The target is a bacterial toxin of the PIN family: MIALDTNILVRYLIKDDPDQAVLATNFLANNRCFLHKSVLLELVWVLASPAGYKLSRETVHERLLHVLGLSCIESEDPTIVSQALTWYAEGMDFGDALHLASSSELAGLATFDKKFASTAEKLDAKPPITLIS

The starting design is a minibinder of 76 residues: MTEEQREKILAWLRKHKEAFADAVEYYKAGGEPDENAVKFIINMIKLQRFNLDDVPDEEIEEVIEEFIEEVLKEEQ

Predicted starting complex, target first:
């Protein structure tokens, strides 16, 4: 099983470099691959960011469903990843969603970010947010 | 599972049909679903607000198989 770098997934999903898109696709077809949570977080940033590909939340969510549904890919902490994708689809920032989902066995998550806290409350997400003010 | 629960699962799968196209191809090619891909789809379904707490994963998997057969039939 071989860990994937973010750029392999970008080439596979975006296909903006045709030669590397073919290489990435063939690599995925011939290997069992592992997706670290840190790579997933970087992938979402690259796809969604104004400095990156500026994809909408809906498009990014569809691309993540596709990648994680590939038979060749196994993710780190798959239950946590599934929860993060669900909160992301419901409006939470993906980084916030991944951190909160990773905190499921903890008493809470502390933040200065009022938007994170209010979104988590609206979604009834657990564990509870401690907003430091 | 109730018919309401089953219909909600199918509606969600149909909404995301294009995302799952490659999972369908692997199913078709191997004749058996990949365990990791199926488990991911089950996890996502269980996190939707469909009230599935008392539904065994095996019943959800049967609905996923019905969806895959539906997609394969449409391609013919």
């Amino acid at each position: 099983m071989i860990a994937l770098d973010t750029n392999i997934l970008v080439r596979y999903l975006i296909k903006d470099d045709p030669d590397q898109a073919v290489l990435a696709t063939n690599f995925l077809a011939n290997n069992r691959c592992f997706l670290h949570k840190s790579v997933l977080l970087e992938l979402v940033w690259v796809l969604a960011s104004p400095a990156g590909y500026k994809l909408s939340r809906e498009t990014v969510h569809e691309r993540l469903l596709h990648v994680l549904g590939l038979s060749c890919i196994e993710s780190e902490d798959p239950t946590i990843v599934s929860q993060a994708l669900t909160w992301y689809a419901e409006g939470m920032d993906f980084g916030d969603a991944l951190h909160l989902a990773s905190s499921s066995e903890l008493a809470g998550l502390a933040t200065f970010d009022k938007k994170f806290a209010s979104t988590a409350e609206k979604l009834d997400a657990k564990p509870p947010i401690t907003l430091i003010s | 599972m109730t018919e309401e629960q089953r219909e909600k699962i199918l509606a969600w799968l149909r909404k995301h049909k294009e995302a799952f196209a490659d999972a369908v191809e692997y199913y078709k090619a191997g004749g058996e679903p990949d365990e990791n891909a199926v488990k991911f789809i089950i996890n996502m379904i269980k996190l939707q607000r469909f009230n599935l707490d008392d539904v065994p994963d095996e019943e959800i998997e049967e609905v996923i198989e019905e969806f895959i057969e539906e997609v394969l039939k449409e391609e013919q």

The site is mostly helical. The target's Leu65, Leu68, Gly69 and Leu85 form a nonpolar patch, bordered by polar residues including Glu62, His66, Ser71, Ser82, Thr86 and Glu90. The binder meets it with its first two helices and nearby loops. All the structures and binding outcomes here are computational estimates, and none has been measured. Each mutant is made from, and compared with, the working design, meaning the best one so far.

What happens with M44L, in the binder's second helix? Predicted binding is much weaker. Met44 rests against the target's Leu65, Ser82 and Leu85, whereas leucine keeps only Ser82, and the binder's Phe40 also loses touch with Leu65. Both side chains are nonpolar, so methionine's reach and flexibility probably matter.

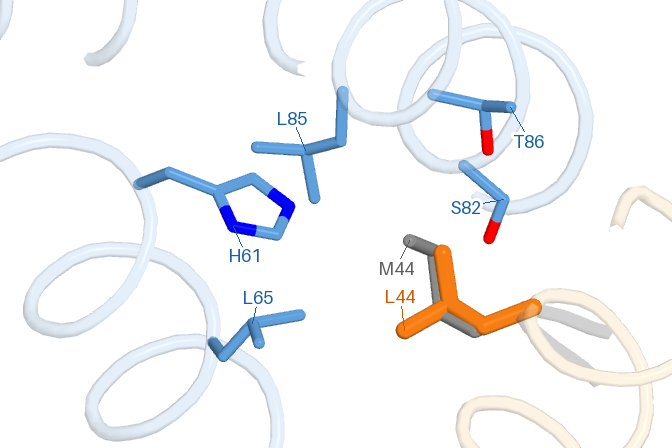
M44L, with the old side chain in gray, the new one in orange, and target residues including Leu65, Ser82 and Leu85 in blue. Throughout, dashed lines are the polar contacts of just the one model drawn; the text counts only contacts that most of the models share.

How does H16V, in the first helix, fare? Its predicted affinity is far lower. His16 hydrogen bonds to the target's Glu62 and lies against Leu65. Valine's side chain cannot make that bond, though the mutant's placement is too uncertain to show what it does instead.

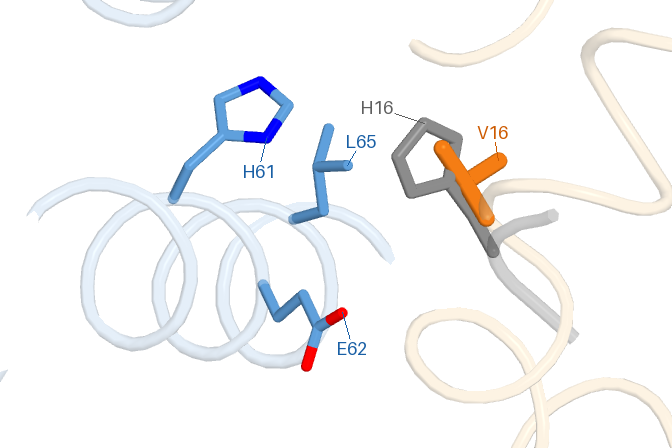
H16V beside the target's His61, Glu62 and Leu65.

What about F40V, in the second helix? This gives much weaker predicted binding. The Phe40 ring spans the target's Leu65, Leu68, Gly69 and Leu85. No reliable arrangement emerges with valine, which is plausibly a poor shape for covering so broad a patch.

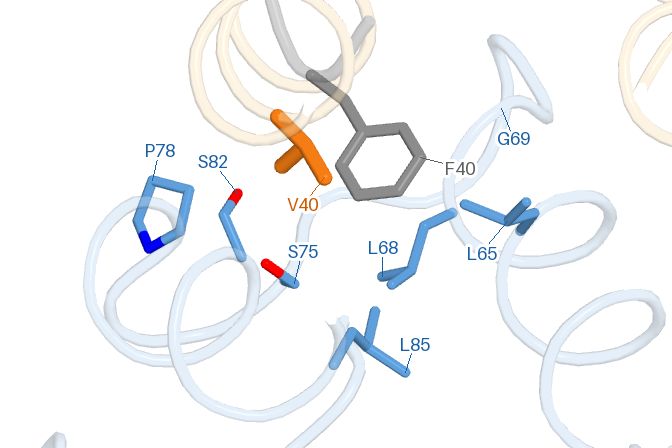
F40V with the target's Leu65, Leu68, Gly69 and Leu85.

What does M44E do by introducing a negative charge? Predicted affinity falls sharply. Glutamate still touches the target's Leu65 and Ser82 and adds hydrogen bonds to Ser82 and Thr86, but it loses Leu85. Those bonds may not repay the cost of drawing a charge out of water.

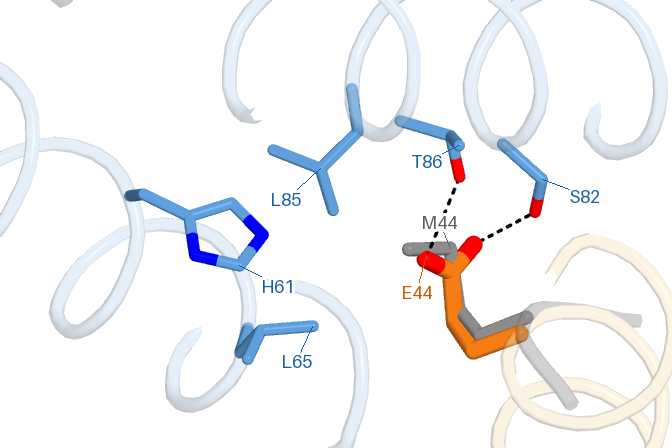
M44E among the target's Leu65, Ser82, Leu85 and Thr86.

Suppose F40I is paired with the loop replacement R49M: what follows? Binding is predicted to be far weaker, and the complex cannot be modelled with confidence. The Phe40 ring is gone, as is Arg49, which forms a salt bridge with the target's Glu90 and a hydrogen bond to its Leu123 backbone. Either loss could be responsible, or both.

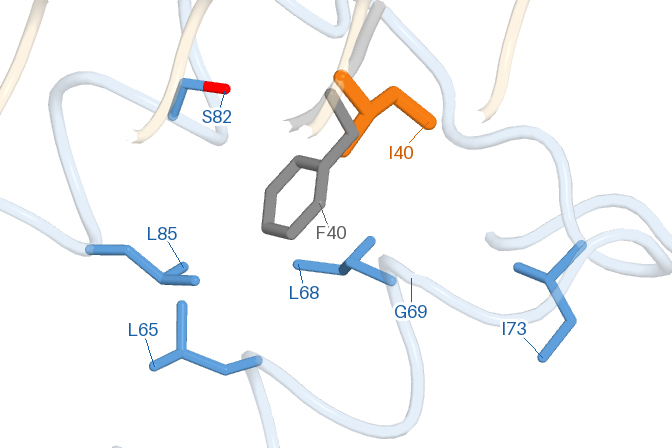
F40I, overlaid on the earlier design's pose, with the target's Leu65, Leu68, Gly69 and Leu85.

Where does N43L, in the second helix, take us? Predicted binding is stronger, and this mutant becomes the working design. Asn43 only grazes the target's Thr79 and Ser82, while leucine settles against Pro78, whose nonpolar ring is likely a more suitable partner. Elsewhere, the binder's Asp22 gains a hydrogen bond to the backbone of the target's Ser71.

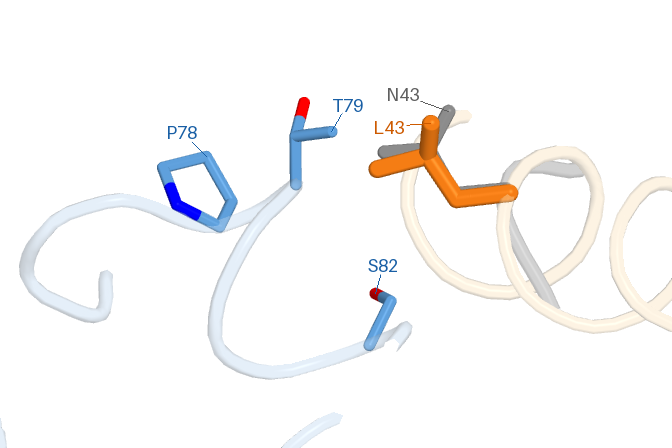
N43L near the target's Pro78, Thr79 and Ser82.

And A37T, earlier in the same helix? Predicted affinity is lower. Ala37 just brushes the target's Gly69, whereas threonine presses against it and hydrogen bonds to its backbone. However, the binder's Asp22 loses its bond to the target's Ser71 backbone, suggesting that extra bulk here disturbs the fit nearby.

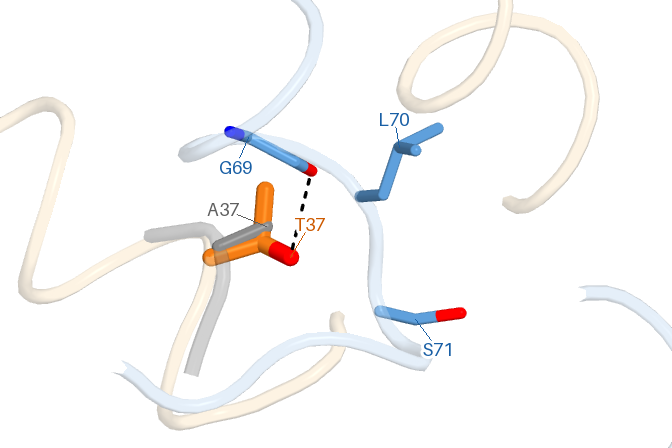
A37T beside the target's Gly69, Leu70 and Ser71.

What comes of combining D34S, in a loop, with F67W, in the third helix? The pair has higher predicted affinity, and both join N43L in the working design. Ser34 touches the target's Ser71 just as aspartate does, and neither side chain at binder position 67 makes lasting contact with the target. The binder's Asn36 gains a hydrogen bond to the Ser71 backbone, while its His16 keeps the bond to the target's Glu62 but no longer rests against it. The benefit may be indirect, and neither replacement can be credited alone.

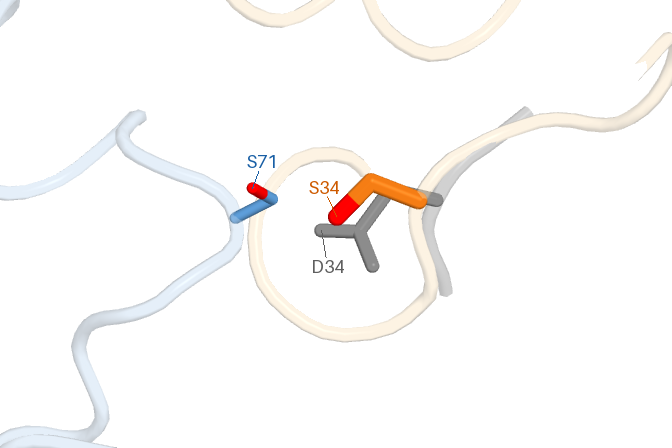
D34S next to the target's Ser71.

How does the first helix take H16N? Modelled binding is much weaker. Asparagine stays against the target's Leu65 but misses histidine's hydrogen bond to Glu62. The binder's Ala19 picks up contact with Glu62, including a backbone hydrogen bond, while its Asn36 lets go of the target's Ser71. Together with the valine result, this suggests that position 16 needs both reach and hydrogen bonding.

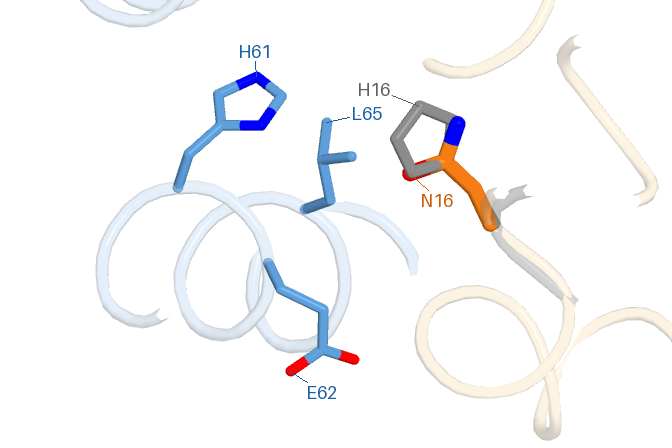
H16N with the target's His61, Glu62 and Leu65.

What is the effect of A19D, one turn along? Computed affinity is far lower. Ala19 nestles against the target's Leu65 and His66. Aspartate keeps the backbone hydrogen bond to His66 but gives up that snug fit and sits close to the target's Glu62, which loses its bond to the binder's His16. Repulsion between the negative charges is a likely cause.

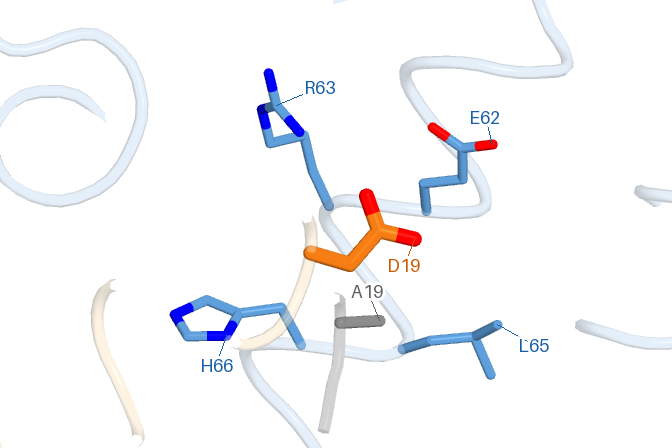
A19D facing the target's Glu62, Leu65 and His66.

What if D22Y in the first helix accompanies N36K in the second? Predicted binding weakens greatly. Tyr22 trades aspartate's hydrogen bonds to the target's Ser71 for contact with His66 and Gly69. Lys36 bonds to the target's backbone at Leu68, Leu70 and Ile73 instead of Ser71. Meanwhile the binder's Ala19, Ser34 and Phe40 lose packing against the target's His66, Ser71 and Leu85, respectively. The new contacts apparently fail to compensate, though the two replacements cannot be judged separately.

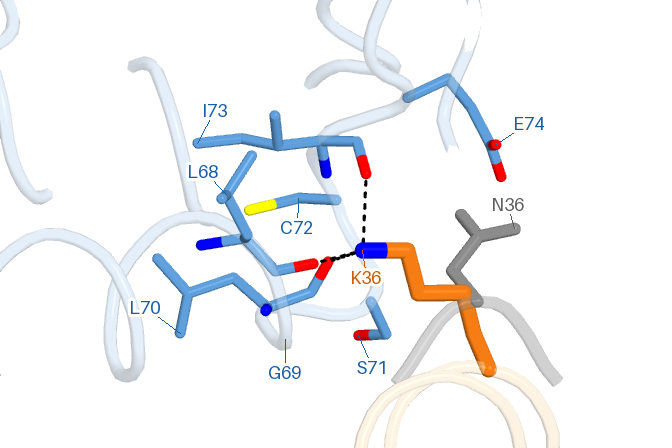
N36K alongside the target's Leu68, Leu70, Ser71 and Ile73.

How do S34A and M44Q behave together? They lower the predicted affinity. Ala34 lacks serine's steady contact with the target's Ser71. Gln44 touches the target's Leu65 and hydrogen bonds to Ser82, but leaves Leu85. The binder's Tyr26 gains contact with the target's Leu70 and bonds to Ser71, yet the binder's Asp22 and Asn36 lose their bonds to that serine's backbone, and Phe40 parts from Leu65. Either replacement could drive this rearrangement.

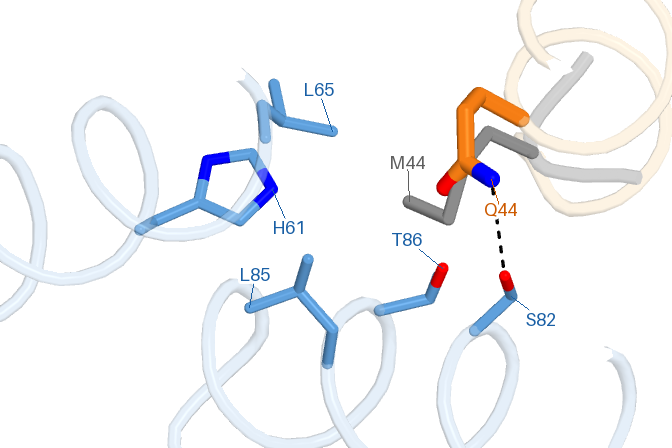
M44Q among the target's Leu65, Ser82 and Leu85.

What should we expect from F20D, in the first helix, together with F40Y? Predicted binding is far weaker, with no trustworthy placement of the binder. Both phenylalanines normally lie against the target's Leu65. Bringing a charge and a hydroxyl to that nonpolar surface is probably costly, but this mutant cannot tell us whether tyrosine alone is tolerated.

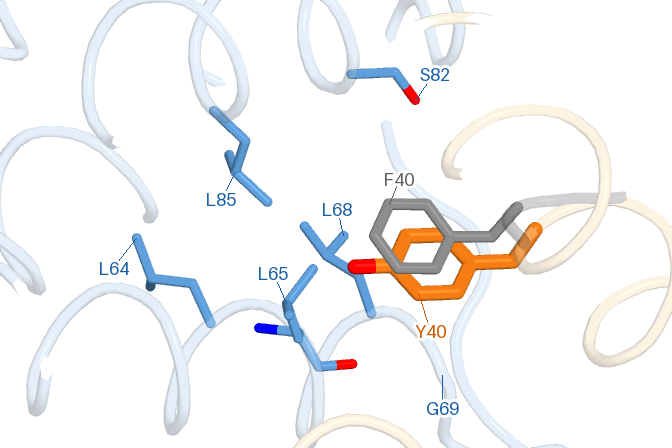
F40Y, overlaid on the earlier design's pose, with the target's Leu65, Leu68, Gly69 and Leu85.

And the long, positively charged side chain of F40K? Predicted affinity drops steeply. Lysine stays against the target's Leu68 and Gly69 and hydrogen bonds to the backbone of Leu68, Leu70 and Ile73, but abandons Leu65 and Leu85. The binder's Met44 loses Leu65 too. Gains at the rim, such as a bond from the binder's Asn36 to the target's Glu74, seem a poor exchange for covering the nonpolar center.

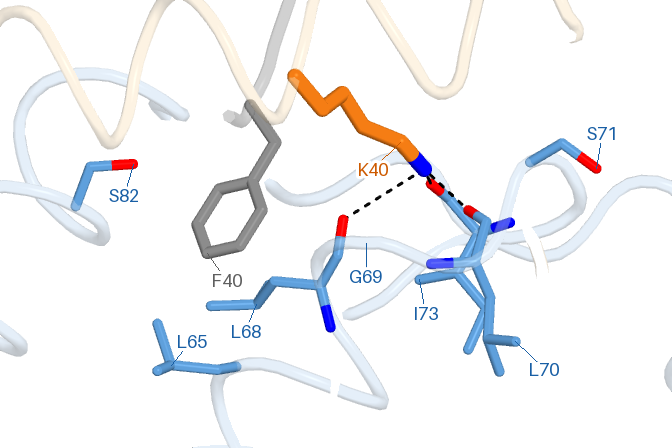
F40K with the target's Leu65, Leu68, Gly69, Leu70 and Ile73.

How does a small, neutral amide compare, in F40N? Binding is predicted to be weaker than for the working design. Asparagine exchanges the ring's packing for a hydrogen bond to the target's Leu68 backbone, and the binder's Met44 shifts toward Leu68, away from the target's Ser82 and Leu85. Lost coverage again seems responsible, although the contacts do not explain why asparagine costs less than valine.

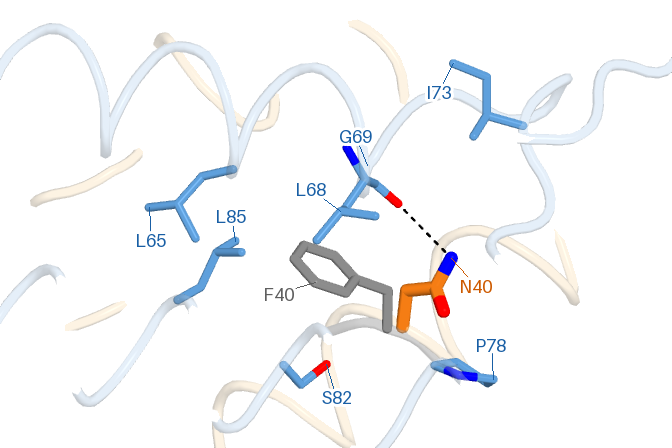
F40N near the target's Leu65, Leu68, Ser82 and Leu85.

What do F20I and D22I do in the first helix? The result is much lower predicted affinity. Ile20 does not maintain phenylalanine's contact with the target's Leu65. Ile22 touches the target's His66, giving up Leu70 and the hydrogen bonds to Ser71. The binder's Ala19 also loses Leu65, and its Tyr26 and Asn36 lose Ser71. Both center and rim change, so each replacement's share is unknown.

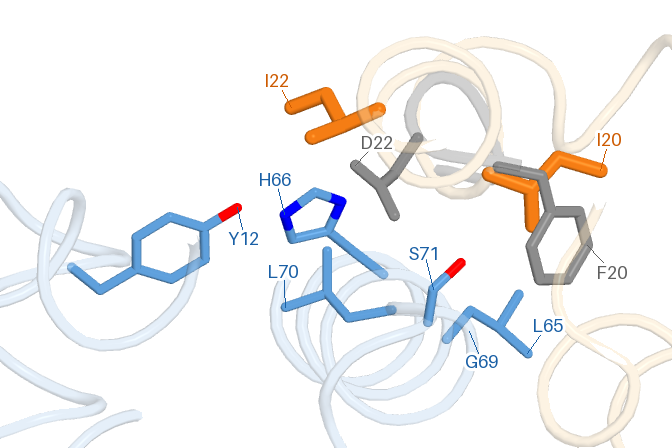
F20I and D22I with the target's Leu65, His66, Leu70 and Ser71.

What does M44T make of the second helix's fit? Predicted binding is weaker. Threonine only skims the target's Leu65, Ser82 and Thr86 and misses Leu85, consistent with a need for methionine's length. Why it suffers less than leucine is not evident from the contacts.

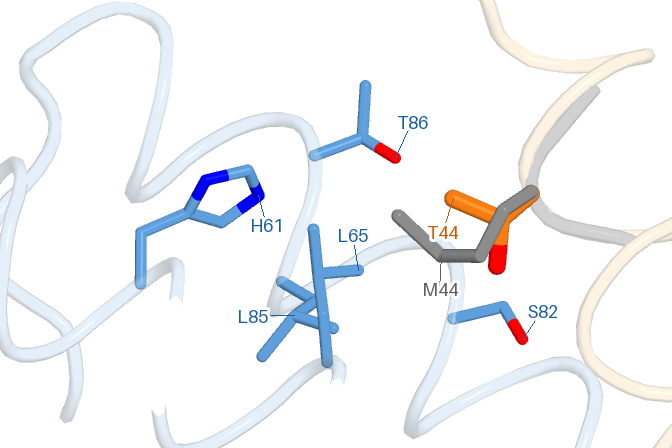
M44T beside the target's Leu65, Ser82, Leu85 and Thr86.

The best design overall carries D34S, N43L and F67W, with a confidently modelled interface and much stronger predicted binding than the start.

Its sequence is: MTEEQREKILAWLRKHKEAFADAVEYYKAGGEPSENAVKFIILMIKLQRFNLDDVPDEEIEEVIEEWIEEVLKEEQ

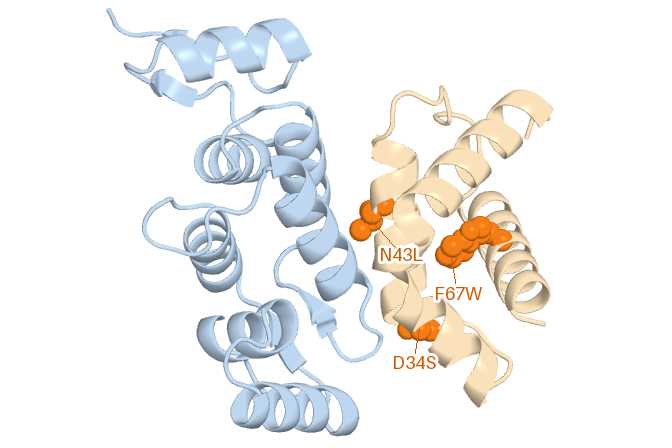
The whole final complex, with the target in pale blue, the binder in pale orange, and the side chains from D34S, N43L and F67W as orange spheres.

So what does this target want from a binder? The predictions favor nonpolar coverage of the patch around its Leu65: a broad phenylalanine ring at binder position 40 and a long, flexible methionine at 44. The binder's Phe20 joins them, though it is changed only alongside other replacements. Near the target's Glu62, they favor a hydrogen-bonding histidine at binder position 16 and a small, uncharged alanine at 19.

At the rim, they favor leucine at binder position 43 against the target's Pro78, and the binder's polar Asp22, Ser34 and Asn36 around the target's Ser71, with Ser34's gain seen only in company with Trp67. The binder also retains Leu47 against the target's Ser82, Gln83 and Thr86, and Arg49 opposite the target's Glu90, though neither is tested alone.

The predictions argue against shortening the side chains at binder positions 16, 40 and 44, putting charge on the nonpolar patch, placing an acid beside the target's Glu62, or enlarging the binder's Ala37 to threonine. Above all, they favor keeping the central packing over trading it for new hydrogen bonds.